# Fitting a minibinder to a bacterial cyclase

How does a small protein grip a surface made mostly of hydrocarbon? The site considered here, on a bacterial cyclase, is a helical stretch rich in aromatic and aliphatic residues beside a short turn between strands. Such side chains offer few hydrogen bonds, so a partner has to find other ways to hold one orientation. All structures and binding effects below are computed, not measured.

Target sequence: MHYSHRFTVKAPLSLVADFHRRSNSMGAITPPPIRARIHSAPESLQEGDRMDFTLWLGPVPVRWVAQIEQVTSHGFVDRQLKGPFATWVHRHTFAAIDEETTAVIDEVDATLHPNWFWKLVGLSMWLGLPILFAYRGWKTRRILESEMKAQTRA

Starting binder, 63 residues: DDEPRFEVASAVFFSFFIFPSGDLGSEEERERFIRYFRFLERKVKGRNPKAAEIYRKLIALLQ

This is the structural model for those sequences.
């Protein structure tokens, strides 16, 4: 299964990339009916780092361990080590449109878990990806464009 | 397009509140989920045939 999403944000590439590497940004951009709880993660994610967290789908705790790979100034990959999918690879790409505007590109490749219950969980999350990434894009723009305005620099 | 997906995703998410997590992975729970999605598929197929197709694919994956 493959999913792709793209949005733009009025912020420099370095700010956008740094925001996505902050481990606490996940909670800030997760849609409200899903709750995210980080158990263990570095404050800033680097090559080989792991994030251990739980996503609450209502009463269902979905434990997830992600490993950060292929870190560059223009992107990174997060790969599921443990979670609701058999495989899950999420590629983040940041591309400068100009000095003040960045495109954020998300690409997800996944396969469903062999267990029927986790297959159901994974499928529900997969079907909801358009809503998830639309919310993430909106929230990312609000956070970063507000930070740019507060800095009052041109 | 995305409306049939959102309908099914919402229904699957809501099903987690209906079917408590105490017996996760049991055969009885799997059959209750399948029966629920069959009911939803039948309820929507005249109104939203693309959502009904997604429910059928979902049911097939649970079997």
């Amino acid at each position: 299964m493959h999913y792709s999403h793209r949005f733009t944000v009025k912020a420099p590439l370095s700010l956008v990339a740094d925001f996505h590497r902050r481990s606490n940004s996940m909670g800030a951009i997760t849609p409200p009916p899903i709750r995210a709880r980080i158990h263990s993660a570095p404050e800033s994610l680097q090559e080989g780092d792991r994030m251990d967290f739980t996503l609450w789908l209502g009463p269902v705790p979905v434990r997830w361990v992600a490993q950060i790979e292929q870190v560059t100034s223009h992107g990174f990959v997060d790969r599921q080590l443990k979670g609701p999918f058999a495989t899950w690879v999420h590629r983040h790409t940041f591309a400068a449109i100009d000095e003040e505007t960045t495109a954020v590109i998300d690409e997800v490749d996944a396969t469903l878990h062999p267990n029927w219950f986790w297959k159901l969980v994974g499928l529900s999350m997969w079907l909801g990806l358009p809503i998830l990434f639309a919310y993430r894009g909106w929230k990312t723009r609000r956070i970063l464009e507000s930070e740019m305005k507060a800095q009052t620099r041109a | 397009d995305d409306e049939p997906r959102f309908e099914v995703a919402s229904a699957v998410f809501f099903s987690f509140f209906i079917f408590p997590s105490g017996d996760l992975g049991s055969e009885e729970e799997r059959e209750r989920f399948i029966r629920y999605f069959r009911f939803l598929e039948r309820k929507v197929k005249g109104r939203n045939p693309k959502a009904a197709e997604i429910y059928r694919k979902l049911i097939a994956l649970l079997q």

Each design is compared with the best one so far, called the working design. Substituted residues always belong to the binder, and the partners they touch belong to the target.

## F6->T and R30->V

F6 lies in helix 1 and R30 in helix 2. The starting binder has no reliable pose, so neither has known partners. True or false: this variant would outperform the start.

Prediction: False, it would underperform. It also lacks a dependable pose, leaving no contacts to explain the decline. The start remains the working design.

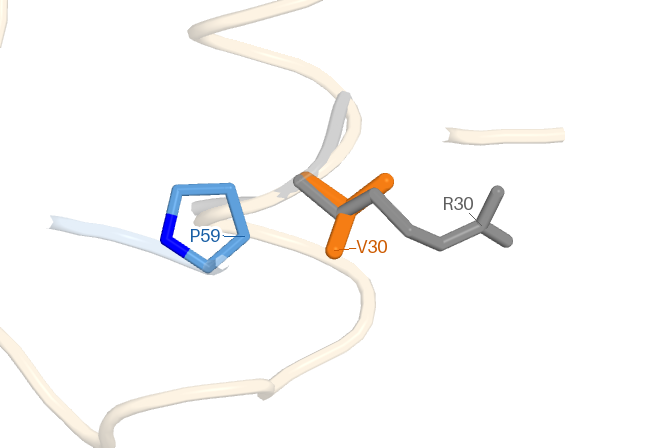
R30->V near target P59, with the old binder overlaid on the new pose; the old side chain is gray, the new one orange and the target's residues blue. Each close-up shows one of several predicted models, with close polar atoms joined by dashes; the text goes by what most predictions agree on, which may be fewer bonds.

## V12->I

V12, in helix 1, likewise has no assignable partners. Is lengthening it to isoleucine harmful or helpful?

Prediction: Helpful, apparently, and greatly so. A defined complex emerges, with I12 against target L120 and S124. The extra carbon probably fills space that valine cannot reach. This becomes the working design.

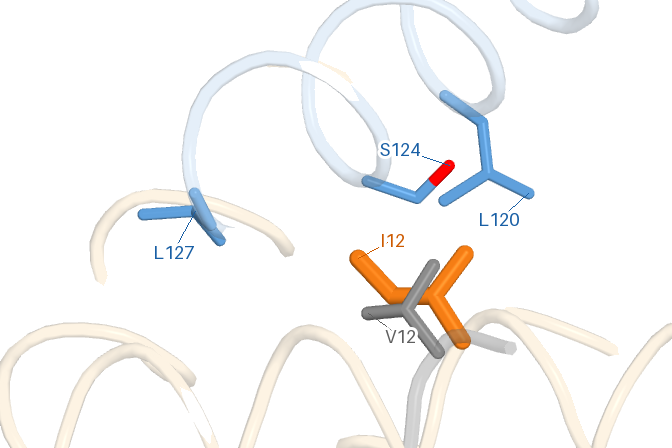
V12->I with target L120, S124 and L127.

## F16->L, E29->V and L62->D

F16 in helix 1 touches target P59, V60, F117, L120 and V121. E29 in helix 2 rests on W116, and L62 in helix 3 meets W116 and L120. Is binding gained or reduced with these substitutions?

Prediction: Reduced, sharply. The pose becomes uncertain. Losing a broad ring or placing a charge against L120 could each be costly, but their effects cannot be separated.

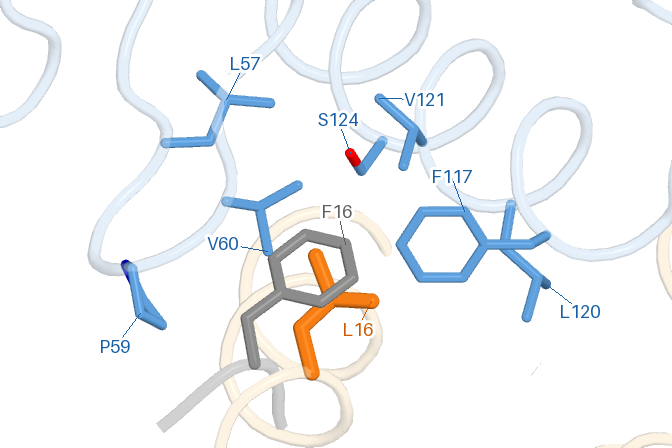
F16->L with target L57, P59, V60, F117, L120, V121 and S124.

## F33->L

F33, in helix 2, lies against target W116 and L120. Would you expect leucine here to destabilise the complex?

Prediction: Yes, the complex is likely much less stable. No reliable pose remains. Leucine is hydrophobic too, which suggests that the ring's size and flat shape matter.

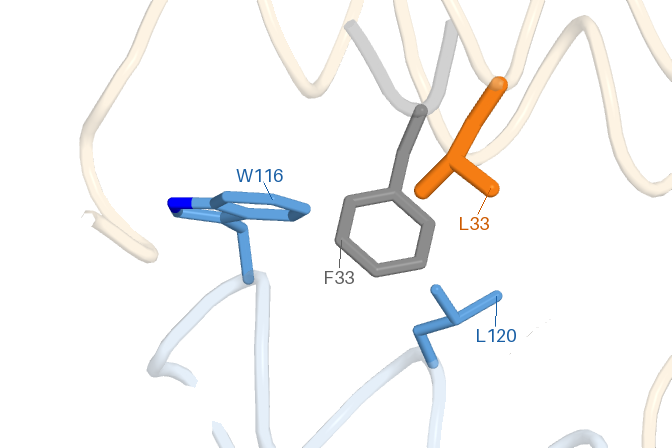
F33->L with target W116 and L120.

## F33->Y and L62->W

F33 and L62 approach target W116 and L120 from different helices. Does enlarging both strengthen or weaken the complex?

Prediction: It weakens it greatly. The binder no longer settles in a defined position. A new hydroxyl and a bulky indole may crowd this shared patch, though either alone could be responsible.

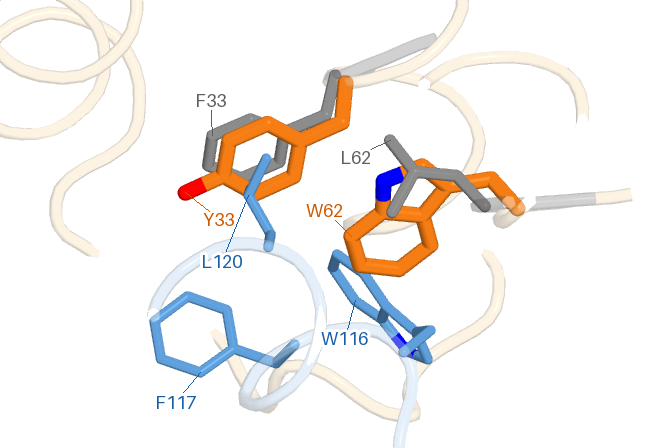
F33->Y and L62->W overlaid on the earlier pose, with target W116, F117 and L120.

## V8->L and E29->D

V8 in helix 1 contacts target L127, while E29 contacts W116. Before this pair goes on an order sheet, does it hurt binding?

Prediction: Yes, binding suffers badly. The model yields no trustworthy pose. Leucine may be too long beside L127, or aspartate too short to lie along W116.

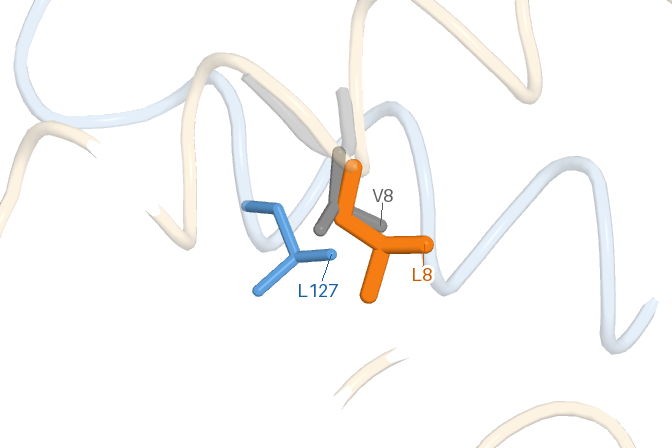
V8->L with target L127.

## L62->I

L62 touches target W116 and L120, and isoleucine merely moves its branch toward the backbone. True or false: this variant would outperform the working design.

Prediction: False, it would underperform. I62 keeps W116 but loses L120. Binder I54 also leaves target L127, and binder L61 leaves L123, suggesting that the altered branching shifts how helix 3 sits.

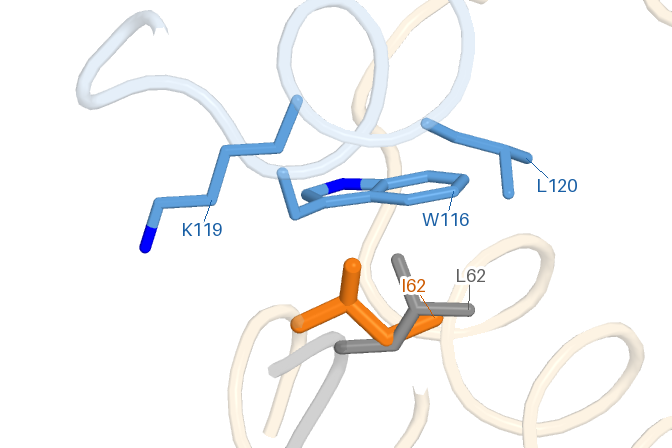
L62->I with target W116, K119 and L120.

## A9->S and F13->I

Both positions are in helix 1, where A9 touches target L127 and F13 touches L57 and G58. Is this pair harmful or helpful?

Prediction: Helpful, apparently. S9 keeps L127, adds packing on S124 and hydrogen bonds to the S124 backbone, while I13 touches only L57. The new bond plausibly helps orient the helix, although neither substitution is tested alone. Both enter the working design.

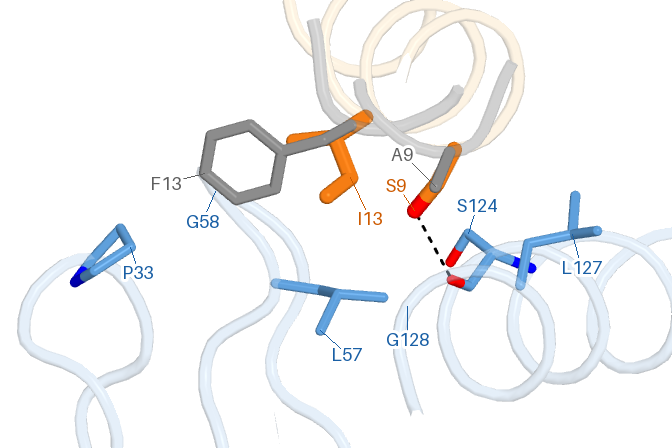
A9->S and F13->I with target P33, L57, G58, S124, L127 and G128.

## I12->L and F16->I

I12 now contacts target L120, L123 and S124. One helical turn away, F16 spans P59, V60, F117, L120 and V121. Is binding gained or reduced when both change?

Prediction: Reduced, by a wide margin. The defined pose disappears. Both replacements are hydrophobic, so a poorer match in shape is the likely cause, at either position or both.

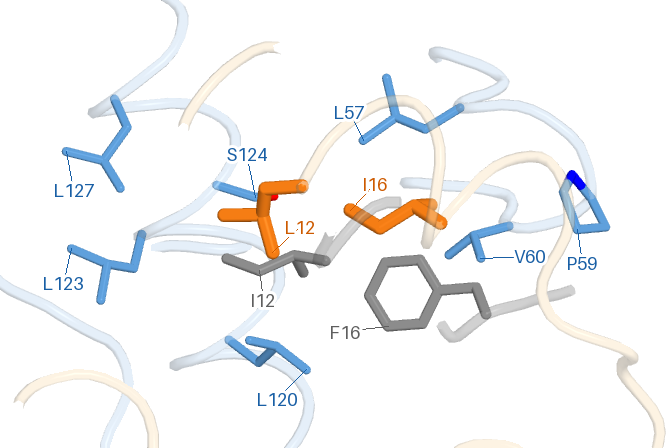
I12->L and F16->I with target L57, P59, V60, L120, L123, S124 and L127.

## S21->K, F33->W and L58->Q

S21, in a loop, grazes target F117. F33 contacts W116 and L120, and L58 in helix 3 also meets L120. Would you expect these substitutions to destabilise the complex?

Prediction: Yes, the complex is likely severely destabilised. Its arrangement is no longer clear. Tryptophan may overfill position 33 and glutamine may suit L120 poorly, but the lysine could also contribute.

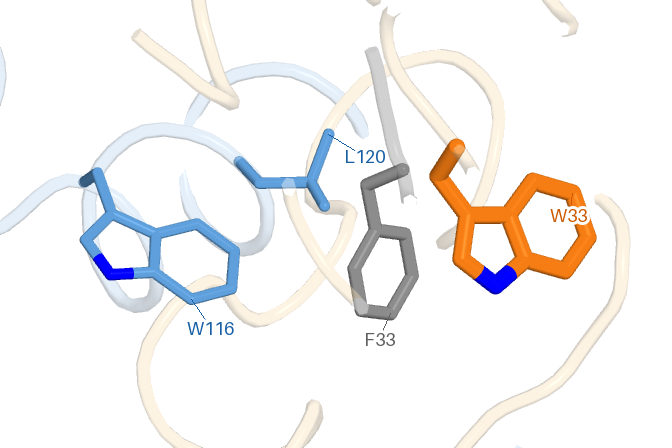
F33->W overlaid on the earlier pose, with target W116 and L120.

## L24->I and L58->M

Loop residue L24 brushes target N115, W116 and F117, while L58 rests on L120. Does this pair strengthen or weaken the complex?

Prediction: It does neither to any clear degree. I24 settles on F117, M58 contacts L123 instead of L120, and binder S26 gains a backbone hydrogen bond to W116. Gains and losses may roughly cancel. The working design stays as it is.

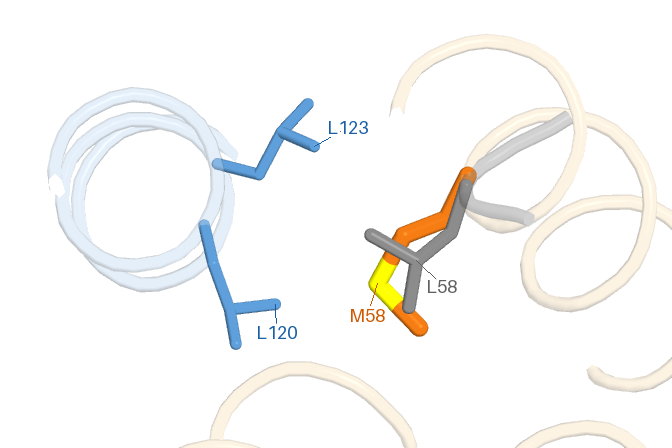
L58->M with target L120 and L123.

## R30->W, F37->Y and L58->V

R30 lies against target W116. F37, also in helix 2, joins L58 in contacting L120. If you were ordering this variant, should you expect binding to be hurt?

Prediction: Yes, binding suffers heavily. No convincing pose is found. A hydroxyl and a shortened side chain could both spoil packing around L120, and the added tryptophan may not fit either.

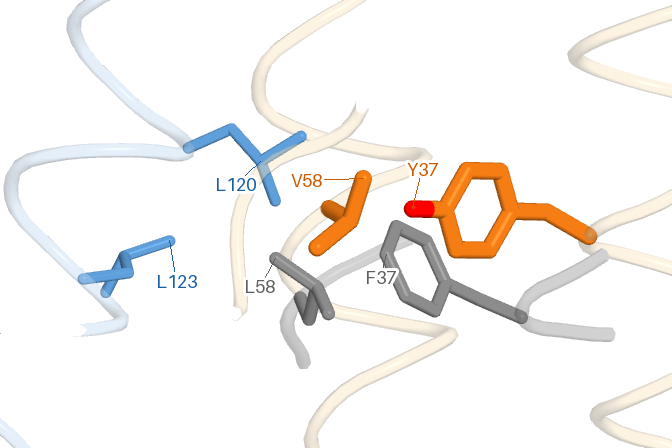
F37->Y and L58->V overlaid on the earlier pose, with target L120 and L123.

## F33->M

Here flexible methionine replaces the ring that meets target W116 and L120. True or false: this variant would outperform the working design.

Prediction: False, it would fall far short. M33 still touches both partners, but binder L62 loses L120. As with leucine, reaching this patch with a nonaromatic chain seems insufficient; the rigid ring may also support neighbouring side chains.

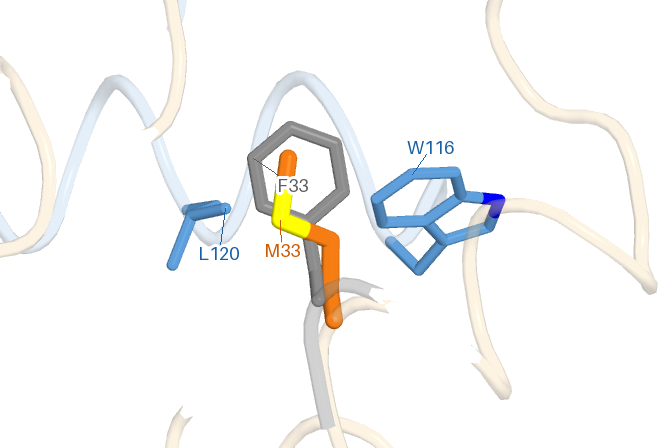
F33->M with target W116 and L120.

## F6->A, F17->Y and L24->A

In helix 1, F6 contacts target I131 and F17 covers G58 and P59. L24 only skims N115, W116 and F117. Are these substitutions harmful or helpful?

Prediction: Helpful, apparently. A6 just grazes I131, Y17 keeps G58 and P59, and A24 packs against F117. Binder S9 gains a further hydrogen bond, through its own backbone, to S124. Trimming bulk at the edges may let the binder sit closer, though no single change can be credited. All three join the working design.

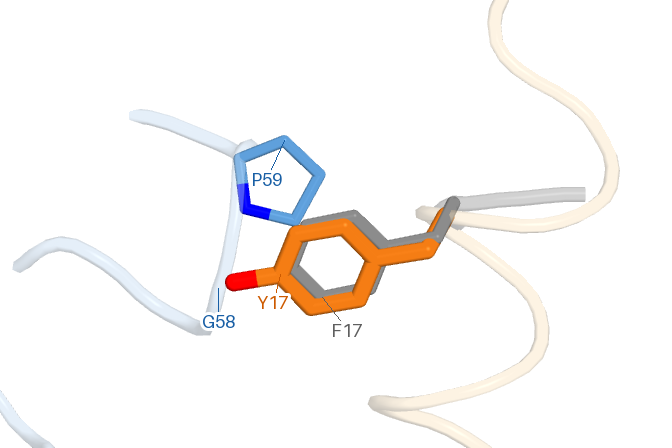
F17->Y with target G58 and P59.

## I54->K

I54, in helix 3, rests on target L127. Is binding gained or reduced with lysine here?

Prediction: Reduced, drastically. The binder loses its defined placement. Burying a charge against leucine is probably expensive, and isoleucine may also help hold the binder's helices together.

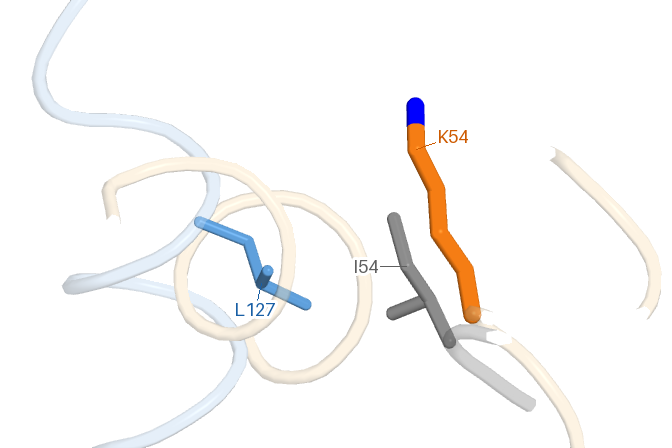
I54->K overlaid on the earlier pose, with target L127.

## R5->M, S9->E and Y17->F

R5, in helix 1, hydrogen bonds to the backbone of target W126 and L127 and packs on L127 and P130. S9 bonds to S124 and touches L127, while Y17 covers G58 and P59. Would you expect these substitutions to destabilise the complex?

Prediction: Yes, the complex is likely destabilised. M5 keeps L127 and P130, E9 touches S124, L127 and G128, and F17 keeps G58 and P59. The hydrogen bonds from positions 5 and 9 vanish, however, which is the most plausible cause.

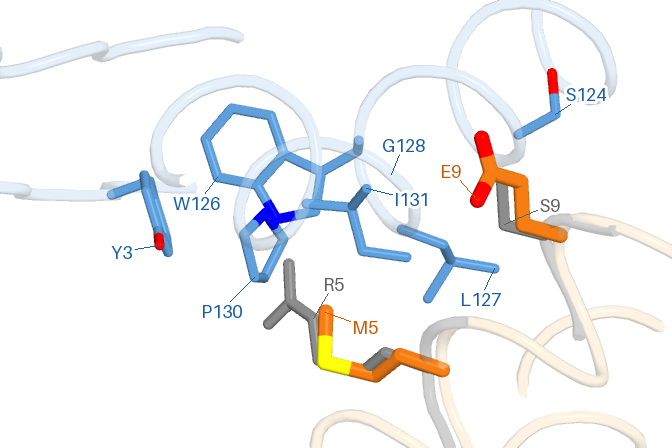
R5->M and S9->E with target Y3, S124, W126, L127, G128, P130 and I131.

## F14->E, E29->M and E41->A

F14 in helix 1 and E41 in helix 2 have no lasting target contacts, while E29 lies on W116. Does changing all three strengthen or weaken the complex?

Prediction: It weakens it greatly. The pose becomes unreliable, and the known contacts do not reveal why.

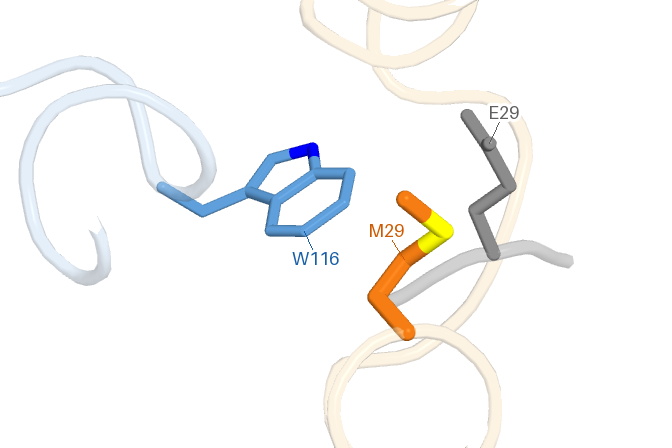
E29->M with target W116.

## E29->M

Now only E29, the neighbour of target W116, is replaced. Before you order this one, does it hurt binding?

Prediction: No, it is essentially neutral. M29 still lies on W116, so the charge seems dispensable. The previous loss therefore points to F14->E, E41->A or the combination, perhaps through the binder's own fold. The working design keeps E29.

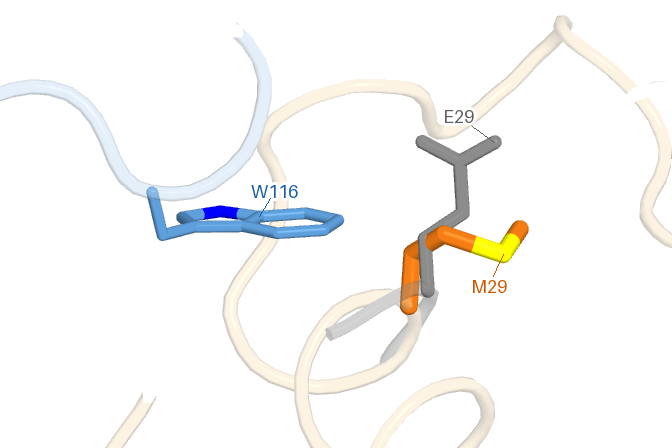
E29->M with target W116.

## D2->Y, A6->V and S26->K

D2, in helix 1, contacts target P130. A6 grazes I131, and loop residue S26 grazes W116. True or false: enlarging all three would outperform the working design.

Prediction: False, it would do far worse. No dependable pose survives. Crowding at the edges is possible, but these sparse contacts do not identify a cause.

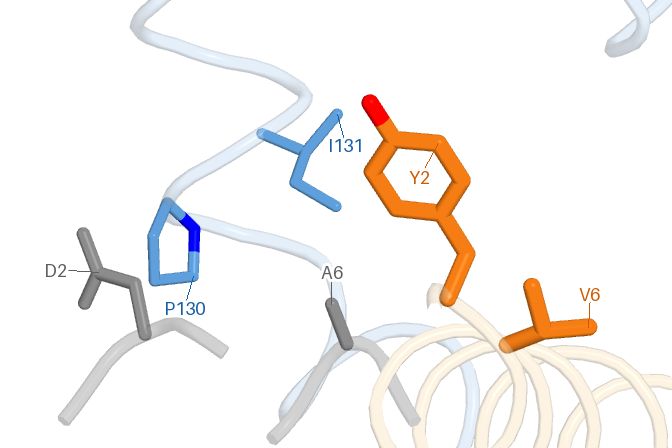
D2->Y and A6->V overlaid on the earlier pose, with target P130 and I131.

## What this target asks of a binder

The best design carries F6->A, A9->S, V12->I, F13->I, F17->Y and L24->A. It has a confidently modelled interface and is predicted to bind far better than the start.

Final sequence: DDEPRAEVSSAIIFSFYIFPSGDAGSEEERERFIRYFRFLERKVKGRNPKAAEIYRKLIALLQ

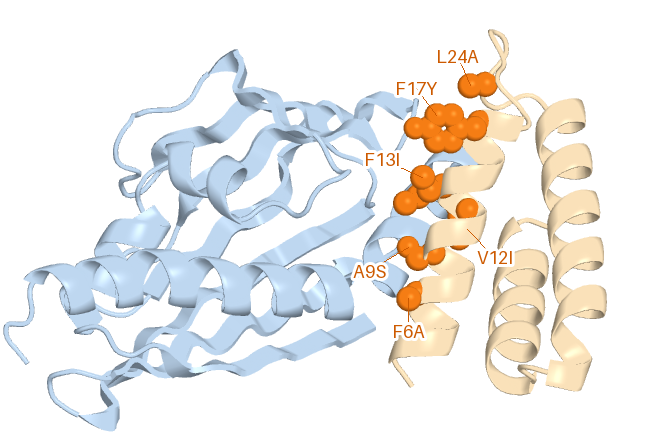
The final complex, with the target pale blue, the binder pale orange and side chains that differ from the start as orange spheres.

The predictions favor closely fitted hydrophobic side chains around target W116, L120 and L127. Single substitutions give the firmest guidance for the binder: isoleucine over valine at 12, phenylalanine over leucine or methionine at 33, isoleucine over lysine at 54, and leucine over isoleucine at 62. Combined substitutions suggest, less firmly, keeping V8 against L127, F37 against L120, and F16 bridging the target's helix and its P59 turn.

The modelled polar anchors rely on backbone atoms. Binder R5 bonds to target W126 and L127, and S9 to S124, while the backbones of G25 and L61 bond to W116 and K119. At the edges, the favored design has alanine at 6 and 24 and an aromatic ring at 17, and position 29 accepts glutamate or methionine.

The predictions argue against putting charge into the hydrophobic patch, giving up those hydrogen bonds for packing alone, or treating similar hydrophobic residues as interchangeable. Even positions with no steady target contact deserve caution.